# Substitutions in a minibinder against a cupin domain-containing protein

The target is a cupin domain-containing protein from Actinomycetota.

Target sequence: MVERALRLRPPVPARVDLDGAERVGLGPVLRHARSIVAATECPTRPAPDRSHADKVGIVDVARATDGVFERGDAGRFTGEVWLRGTVTASDTTNIGVVHFSPAARTHWHRHPGGQFLYCVTGRGRVRTRGEQGHTLEPGDVIHVSPDEWHFHGGGPESPLVHVAVNGAGTPEWGEPVADAEYDEGF

Starting binder sequence: SAAEIAREAAEIEAAILAILLANPEIGSIELLRLMRRLFPGISRNPELPRAYFESYNRLREELRRRRRR

Predicted structure:
Amino acid sequence: MVERALRLRPPVPARVDLDGAERVGLGPVLRHARSIVAATECPTRPAPDRSHADKVGIVDVARATDGVFERGDAGRFTGEVWLRGTVTASDTTNIGVVHFSPAARTHWHRHPGGQFLYCVTGRGRVRTRGEQGHTLEPGDVIHVSPDEWHFHGGGPESPLVHVAVNGAGTPEWGEPVADAEYDEGF
Amino acid sequence: SAAEIAREAAEIEAAILAILLANPEIGSIELLRLMRRLFPGISRNPELPRAYFESYNRLREELRRRRRR
């Protein structure tokens, strides 16, 4: 439904404020933006209140529309990396969604409880220290065994989005993966 | 250039707003997929992913606040 509208790029360079948009009826700007987004009867229901939905029964749901992306810090990541936490199952397992820009990657690191990766979109790279690398493609599942030093990230010209499921224990972060190391074995 | 990046960042913010107003239930992965098609620089220029995610966070939070009212 939005795909035909995506061919039109809005000509307006000015930032659009949500408060201003509703109050003044952004007619001219929204006419251009609506040609990009072809939904004329888009449902306008309020976003679910997490306090009401997520605490019914024993199921925890992290909605795709919820949460805040945090930028990966330079002590753990090279390049532009953005992360969103989802569910912390018990006190031992955490799950996040990680977005790598092309060539962006983790430092060398290891998880005492191991790490699972599920590739959602894009193409990526994973390699344990001293071993041959593996490319990631959508649908791939990777398990890095406990305490194995490794890195993962986007491909040299491709972004990567993956889910990470980290087992118990505090990860240990090592040095950045230099460009030469990033390229090695791929 | 810096001027081109600033101009494109503003256009990215406007496009995110337009899409979120038309489809507030769109998930973050699908939205980014669409935005990368509209703005290939998000995949190719290191400064544009930051602009995208900062705008996404701000606009999503503002929409959530409006809906609580």
């Amino acid at each position: 439904m939005v795909e035909r509208a995506l061919r039109l790029r809005p000509p307006v360079p000015a930032r659009v404020d949500l408060d201003g948009a509703e109050r003044v009826g952004l007619g001219p700007v929204l006419r251009h933006a609506r040609s990009i987004v072809a939904a004329t009867e888009c449902p306008t229901r309020p976003a679910p209140d997490r306090s009401h939905a997520d605490k019914v029964g024993i199921v925890d749901v992290a909605r795709a529309t919820d949460g805040v992306f945090e930028r990966g810090d330079a002590g753990r990541f090279t390049g532009e990396v953005w992360l969103r936490g989802t569910v912390t199952a018990s006190d031992t397992t955490n799950i996040g969604v990680v977005h790598f820009s092309p060539a962006a990657r983790t430092h060398w690191h290891r998880h005492p409880g191991g790490q699972f990766l599920y590739c959602v979109t894009g193409r990526g790279r994973v390699r344990t220290r001293g071993e041959q690398g593996h490319t990631l493609e959508p649908g791939d599942v990777i398990h890095v065994s406990p305490d194995e030093w490794h890195f993962h990230g986007g491909g040299p010209e491709s972004p990567l989005v993956h889910v990470a499921v980290n087992g118990a224990g505090t990860p240990e972060w090592g040095e950045p993966v230099a460009d030469a190391e990033y390229d090695e074995g791929f | 250039s810096a001027a081109e990046i600033a101009r494109e960042a503003a256009e990215i913010e406007a496009a995110i707003l337009a899409i979120l107003l038309a489809n507030p239930e769109i998930g973050s992965i699908e939205l980014l997929r669409l935005m990368r098609r509209l703005f290939p620089g998000i995949s190719r220029n290191p400064e544009l992913p930051r602009a995208y995610f900062e705008s996404y966070n701000r606009l999503r939070e503002e929409l959530r606040r409006r809906r609580r009212r």

Every structure and every effect on binding described here is a computed prediction, not a measurement.

## Ser28→Asp

How does Ser28→Asp rate as a change to the starting binder? Beneficial, the prediction says. In the binder's second helix, Ser28 rests against the target's Phe69. Aspartate keeps that contact and adds a salt bridge to the target's Arg84. The pose also shifts, bringing binder Arg64 against target Asp66, so the gain need not come from the charge itself. This design becomes the reference, the one that the next round builds on and is compared with.

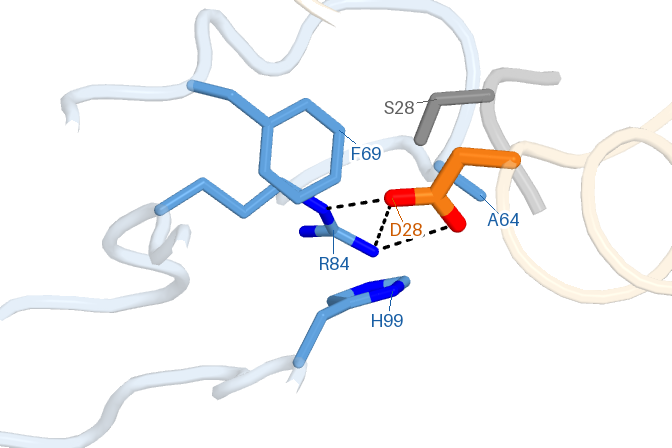
Ser28→Asp, with the old side chain gray, the new one orange, and target residues Ala64, Phe69, Arg84 and His99 blue. In every panel, a dashed line is a polar contact in that particular model; the text counts only contacts that most of the models share.

## Arg36→Trp and Ser43→Ala

What do Arg36→Trp and Ser43→Ala together do to affinity? Predicted affinity increases. In the binder's second helix, Arg36 lies against the target's Pro159, while tryptophan covers Thr121 and Val161 as well. In the third helix, Ser43 only grazes target Pro102, whereas alanine settles on Pro159. Binder Asp28 also gains a backbone-to-backbone hydrogen bond with target Ala64.

Less polar side chains plausibly suit this largely nonpolar patch, but neither substitution can be credited alone. Both enter the reference.

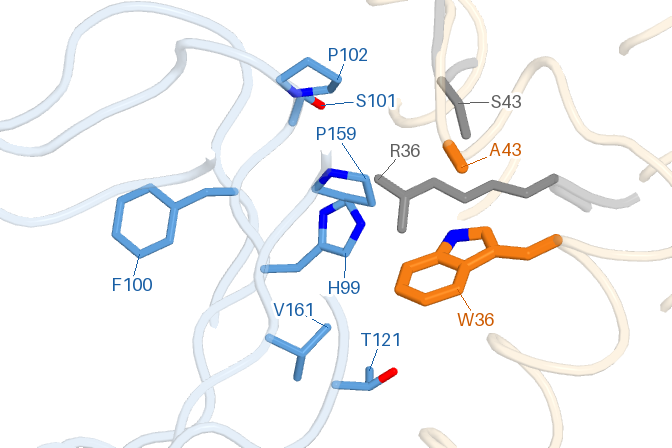
Arg36→Trp and Ser43→Ala, with target residues including Pro102, Thr121, Pro159 and Val161.

## Arg68→Glu

What binding outcome is expected from Arg68→Glu? Probably no change. Near the end of the binder's fourth helix, neither side chain makes lasting contact with the target, so the reversed charge presumably has little to act on. The reference stays.

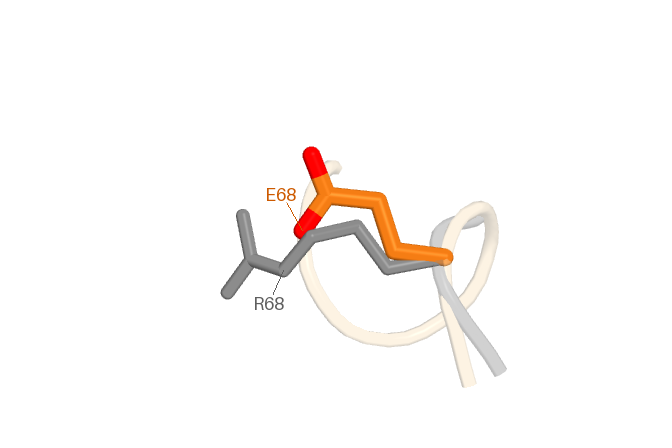
Arg68→Glu, with the old binder laid onto the new pose and no target residue close enough to draw.

## Glu13→Asp

How should we rate Glu13→Asp? Most likely neutral for predicted binding. Glu13, in the binder's first helix, has no steady partner, and the shorter aspartate merely brushes target Val16. Binder Glu11 meets target Val12 in the shifted pose, with no evident benefit, and the substitution is set aside.

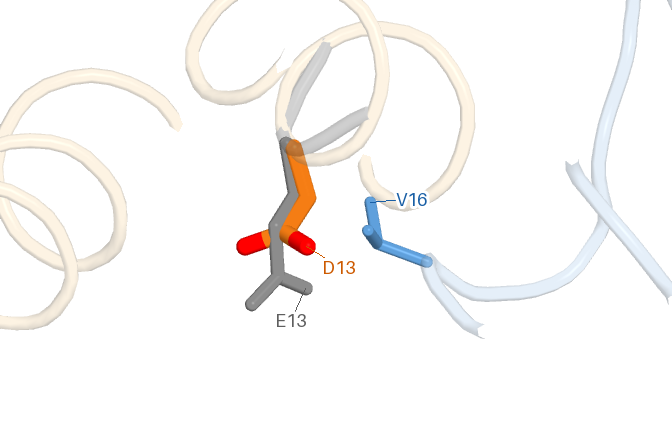
Glu13→Asp near target Val16, with the old binder laid onto the new pose.

## Ile19→Phe

How does Ile19→Phe affect affinity? The model shows no discernible effect. An aromatic ring offers more surface to bury, but at this site in the binder's first helix, neither residue holds a contact with the target. Ile19 remains.

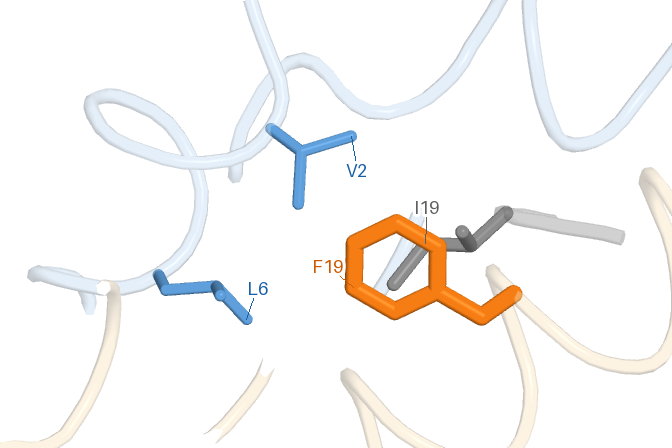
Ile19→Phe, with target Val2 and Leu6.

## Phe39→Tyr

What should we expect of Phe39→Tyr? Binding is probably unchanged. Phe39, in a binder loop, just reaches the target's Arg9, and tyrosine makes no steady contact. So faint a touch seems to cost little when lost. The reference is unchanged.

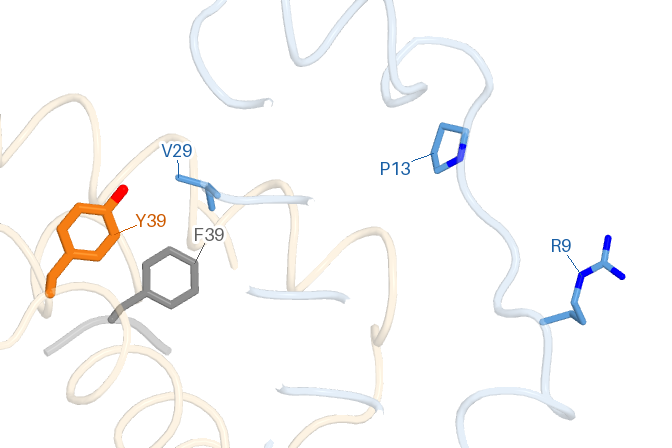
Phe39→Tyr, with target Arg9, Pro13 and Val29.

## Glu11→Arg and Arg50→Glu

How does the pair Glu11→Arg and Arg50→Glu rate? Neutral, by the prediction. In the binder's first helix, position 11 trades the target's Ala14 and Val16 for Leu26, and binder Ile19 reaches target Ala33. In the fourth helix, Arg50 sits near a like charge, the target's Arg71. Glutamate turns that encounter into a salt bridge while staying against target Trp82.

The chemistry looks attractive, yet the pair gains nothing. The substitutions may offset each other, or both may matter little. Neither is kept.

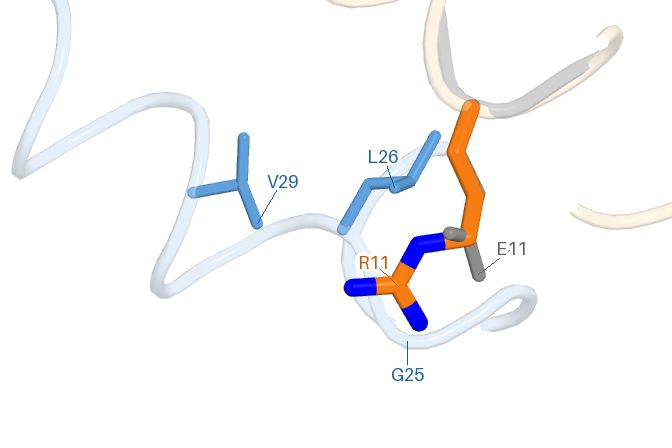
Glu11→Arg near target Gly25, Leu26 and Val29, with the old binder laid onto the new pose.

## Arg33→Thr

What happens to affinity with Arg33→Thr? Nothing discernible is predicted. Arg33 reaches from the binder's second helix to the target's Thr121, which the shorter threonine only skims. Meanwhile, binder Ile29 meets target Val97 and binder Arg67 meets target Ala47, perhaps making up the difference. The reference keeps Arg33.

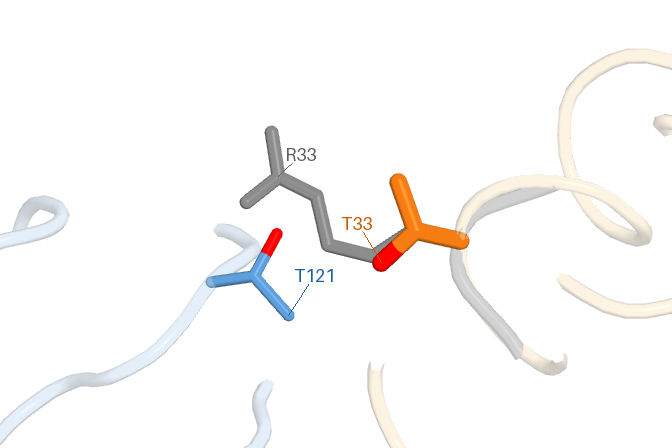
Arg33→Thr beside target Thr121, with the old binder laid onto the new pose.

## Arg44→Ser and Tyr56→Phe

What is the expected outcome of Arg44→Ser with Tyr56→Phe? Probably much weaker binding. The local contacts hardly explain it: position 44, in the binder's third helix, still grazes target Pro102, and position 56, in the fourth, still lies against target Phe69.

The pose shifts, however, and binder Arg60 loses its hydrogen bond to the backbone of target Thr65. The tyrosine hydroxyl or the arginine's charge may help position the binder, but this round cannot separate them. Both substitutions are dropped.

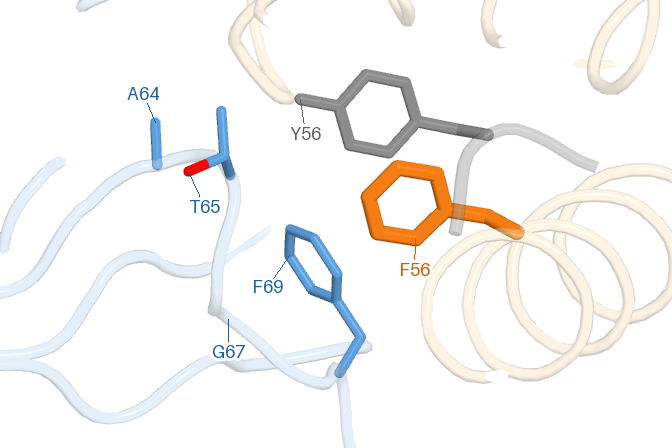
Tyr56→Phe, with target Ala64, Thr65, Gly67 and Phe69.

## Phe53→Asn

How would you rate Phe53→Asn? Very harmful to predicted binding. From the binder's fourth helix, Phe53 nestles among the target's Phe69, Trp82 and His99. With asparagine, no reliable bound arrangement emerges. A small polar amide presumably cannot replace a ring in this aromatic cluster, and Phe53 stays.

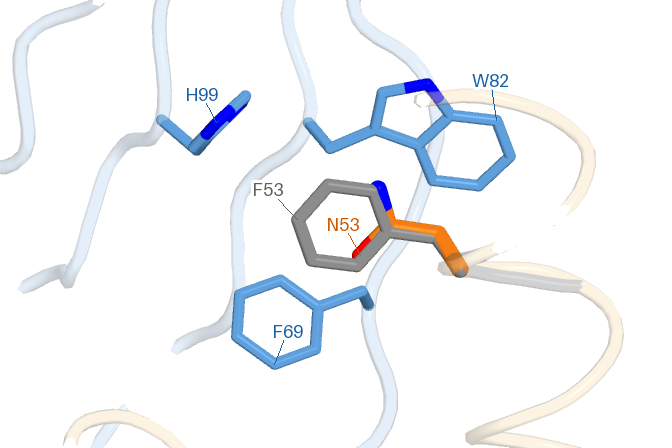
Phe53→Asn laid onto the earlier pose, with target Phe69, Trp82 and His99.

## Phe53→Tyr

And what does Phe53→Tyr do to affinity? Computed affinity stays about level. Tyrosine keeps the same aromatic neighbors and adds a hydrogen bond to target His99. Elsewhere, binder Asp28 and Arg60 lose their hydrogen bonds to the target's backbone, and binder Trp36 leaves target Val161. The ring appears to be what matters, with the hydroxyl bringing no net gain. The reference retains phenylalanine.

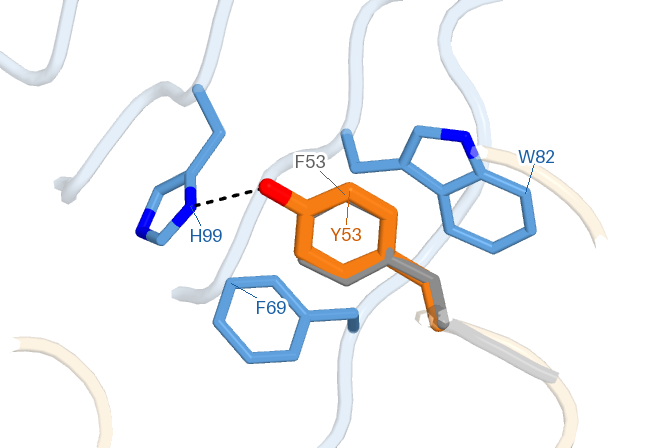
Phe53→Tyr among target Phe69, Trp82 and His99, with the old binder laid onto the new pose.

## Arg60→His

What is Arg60→His expected to do? Probably diminish binding. Like arginine, histidine at this site in the binder's fourth helix touches target Thr65 and hydrogen-bonds to its backbone. Binder Glu61 gains contact with target Val68, while binder Asp28 loses its backbone bond to target Ala64. Perhaps the shorter side chain reaches Thr65 only from a less favorable pose. Arg60 is retained.

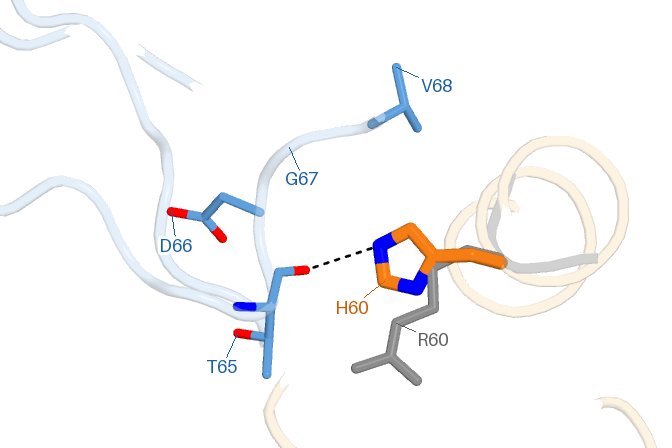
Arg60→His beside target Thr65, Asp66, Gly67 and Val68, with the old binder laid onto the new pose.

## Asn57→Glu

How does Asn57→Glu rate? The prediction is that it does severe harm. Asn57, in the binder's fourth helix, lies against the target's Val68 and Phe69 and hydrogen-bonds to the Phe69 backbone. With glutamate, the model finds no convincing way to bind. An amide can both donate and accept hydrogen bonds, whereas glutamate is longer, charged and only accepts them, which may make it a poor fit against this loop. It is discarded.

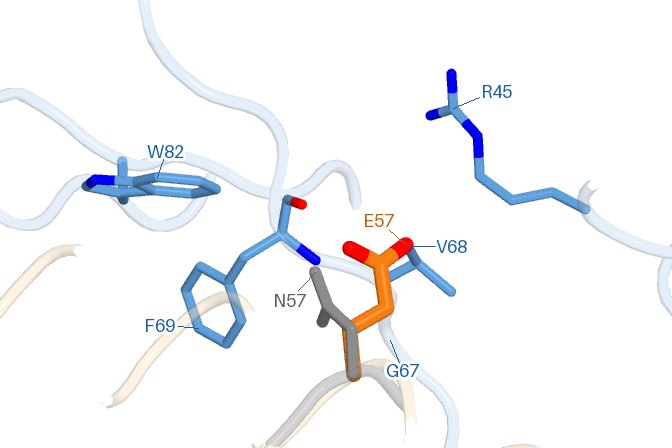
Asn57→Glu laid onto the earlier pose, with target residues including Val68, Phe69 and Trp82.

## Gly27→Asp

What effect does Gly27→Asp have on affinity? Modelled affinity decreases. Either residue makes only glancing contact with target Ala64 from the loop before the binder's second helix. Binder Arg33 gains a hydrogen bond to target Thr121, but binder Asp28 and Arg60 lose theirs to the target's backbone.

Those bonds also vanish with Phe53→Tyr at no net cost, so they may not be the whole explanation. The loop may need glycine's flexibility, or tolerate poorly an acid next to Asp28. Gly27 stays.

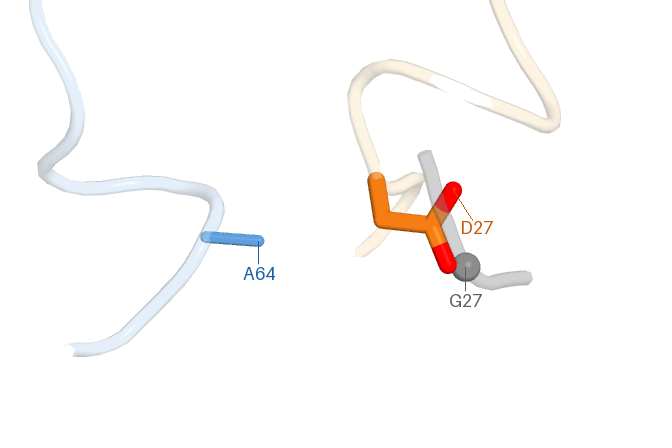
Gly27→Asp beside target Ala64.

## Asp28→Asn

What outcome do we expect from Asp28→Asn? Probably unchanged binding. The binder loses its salt bridge to target Arg84, but asparagine keeps the contact with target Phe69 and the backbone bond to target Ala64, and adds another hydrogen bond to the Ala64 backbone. The negative charge thus seems dispensable when a similarly shaped side chain bonds nearby. Asp28 remains in the reference.

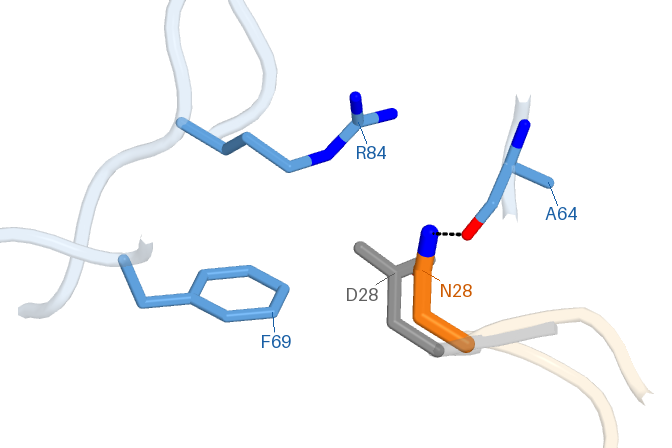
Asp28→Asn, with target Ala64, Phe69 and Arg84.

## Pro49→Ala

How does Pro49→Ala rate as a modification? Beneficial for predicted binding. Pro49, early in the binder's fourth helix, presses on the target's Glu80, while alanine only brushes target His99 and Ser101. The gains appear among its neighbors: binder Pro46 now meets target Glu80 and Ser101, and binder Arg50 also reaches Glu80. Replacing a rigid proline with a small, helix-friendly residue plausibly lets this stretch settle more closely. The substitution joins the reference.

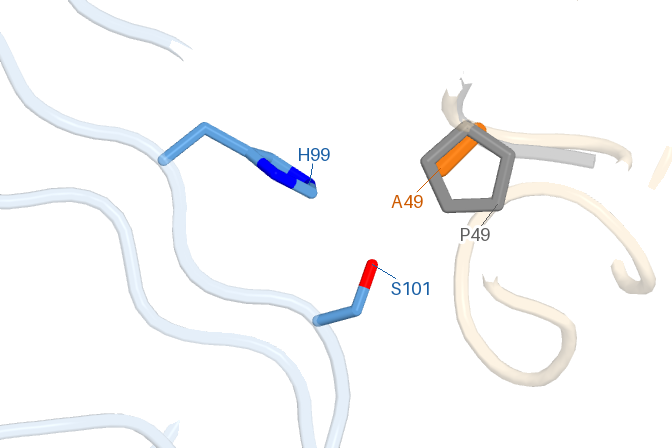
Pro49→Ala near target His99 and Ser101, with the old binder laid onto the new pose.

## What this target wants from a binder

The best design carries Ser28→Asp, Arg36→Trp, Ser43→Ala and Pro49→Ala. It is predicted to bind far better than the starting binder, with a confidently modelled interface.

Final binder sequence: SAAEIAREAAEIEAAILAILLANPEIGDIELLRLMWRLFPGIARNPELARAYFESYNRLREELRRRRRR

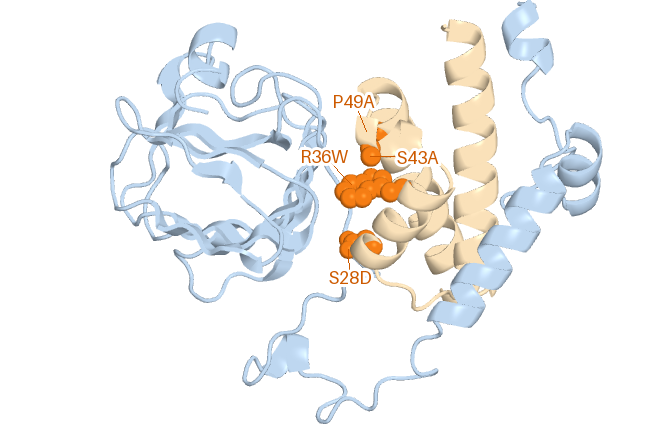
The final complex, with the target pale blue, the binder pale orange, and side chains that differ from the start as orange spheres.

In the binder's fourth helix, the predictions favor an aromatic ring at 53 among the target's Phe69, Trp82 and His99, asparagine at 57 against the Phe69 backbone, and arginine at 60 against Thr65. They prefer alanine to proline at binder position 49, in a pose where Arg50 forms a salt bridge with target Glu80.

Elsewhere on the binder, they favor aspartate or asparagine at 28, beside target Ala64 and Phe69, and the pairing of Trp36 and Ala43 over the patch around target Pro159. The changes tried at binder positions 13, 19, 33, 39 and 68 make little predicted difference, and a new salt bridge or hydrogen bond does not guarantee a gain.

The predictions argue against a small polar residue at binder position 53, an acid at 57 or in place of Gly27, histidine at 60, and giving up Arg44 and Tyr56 together.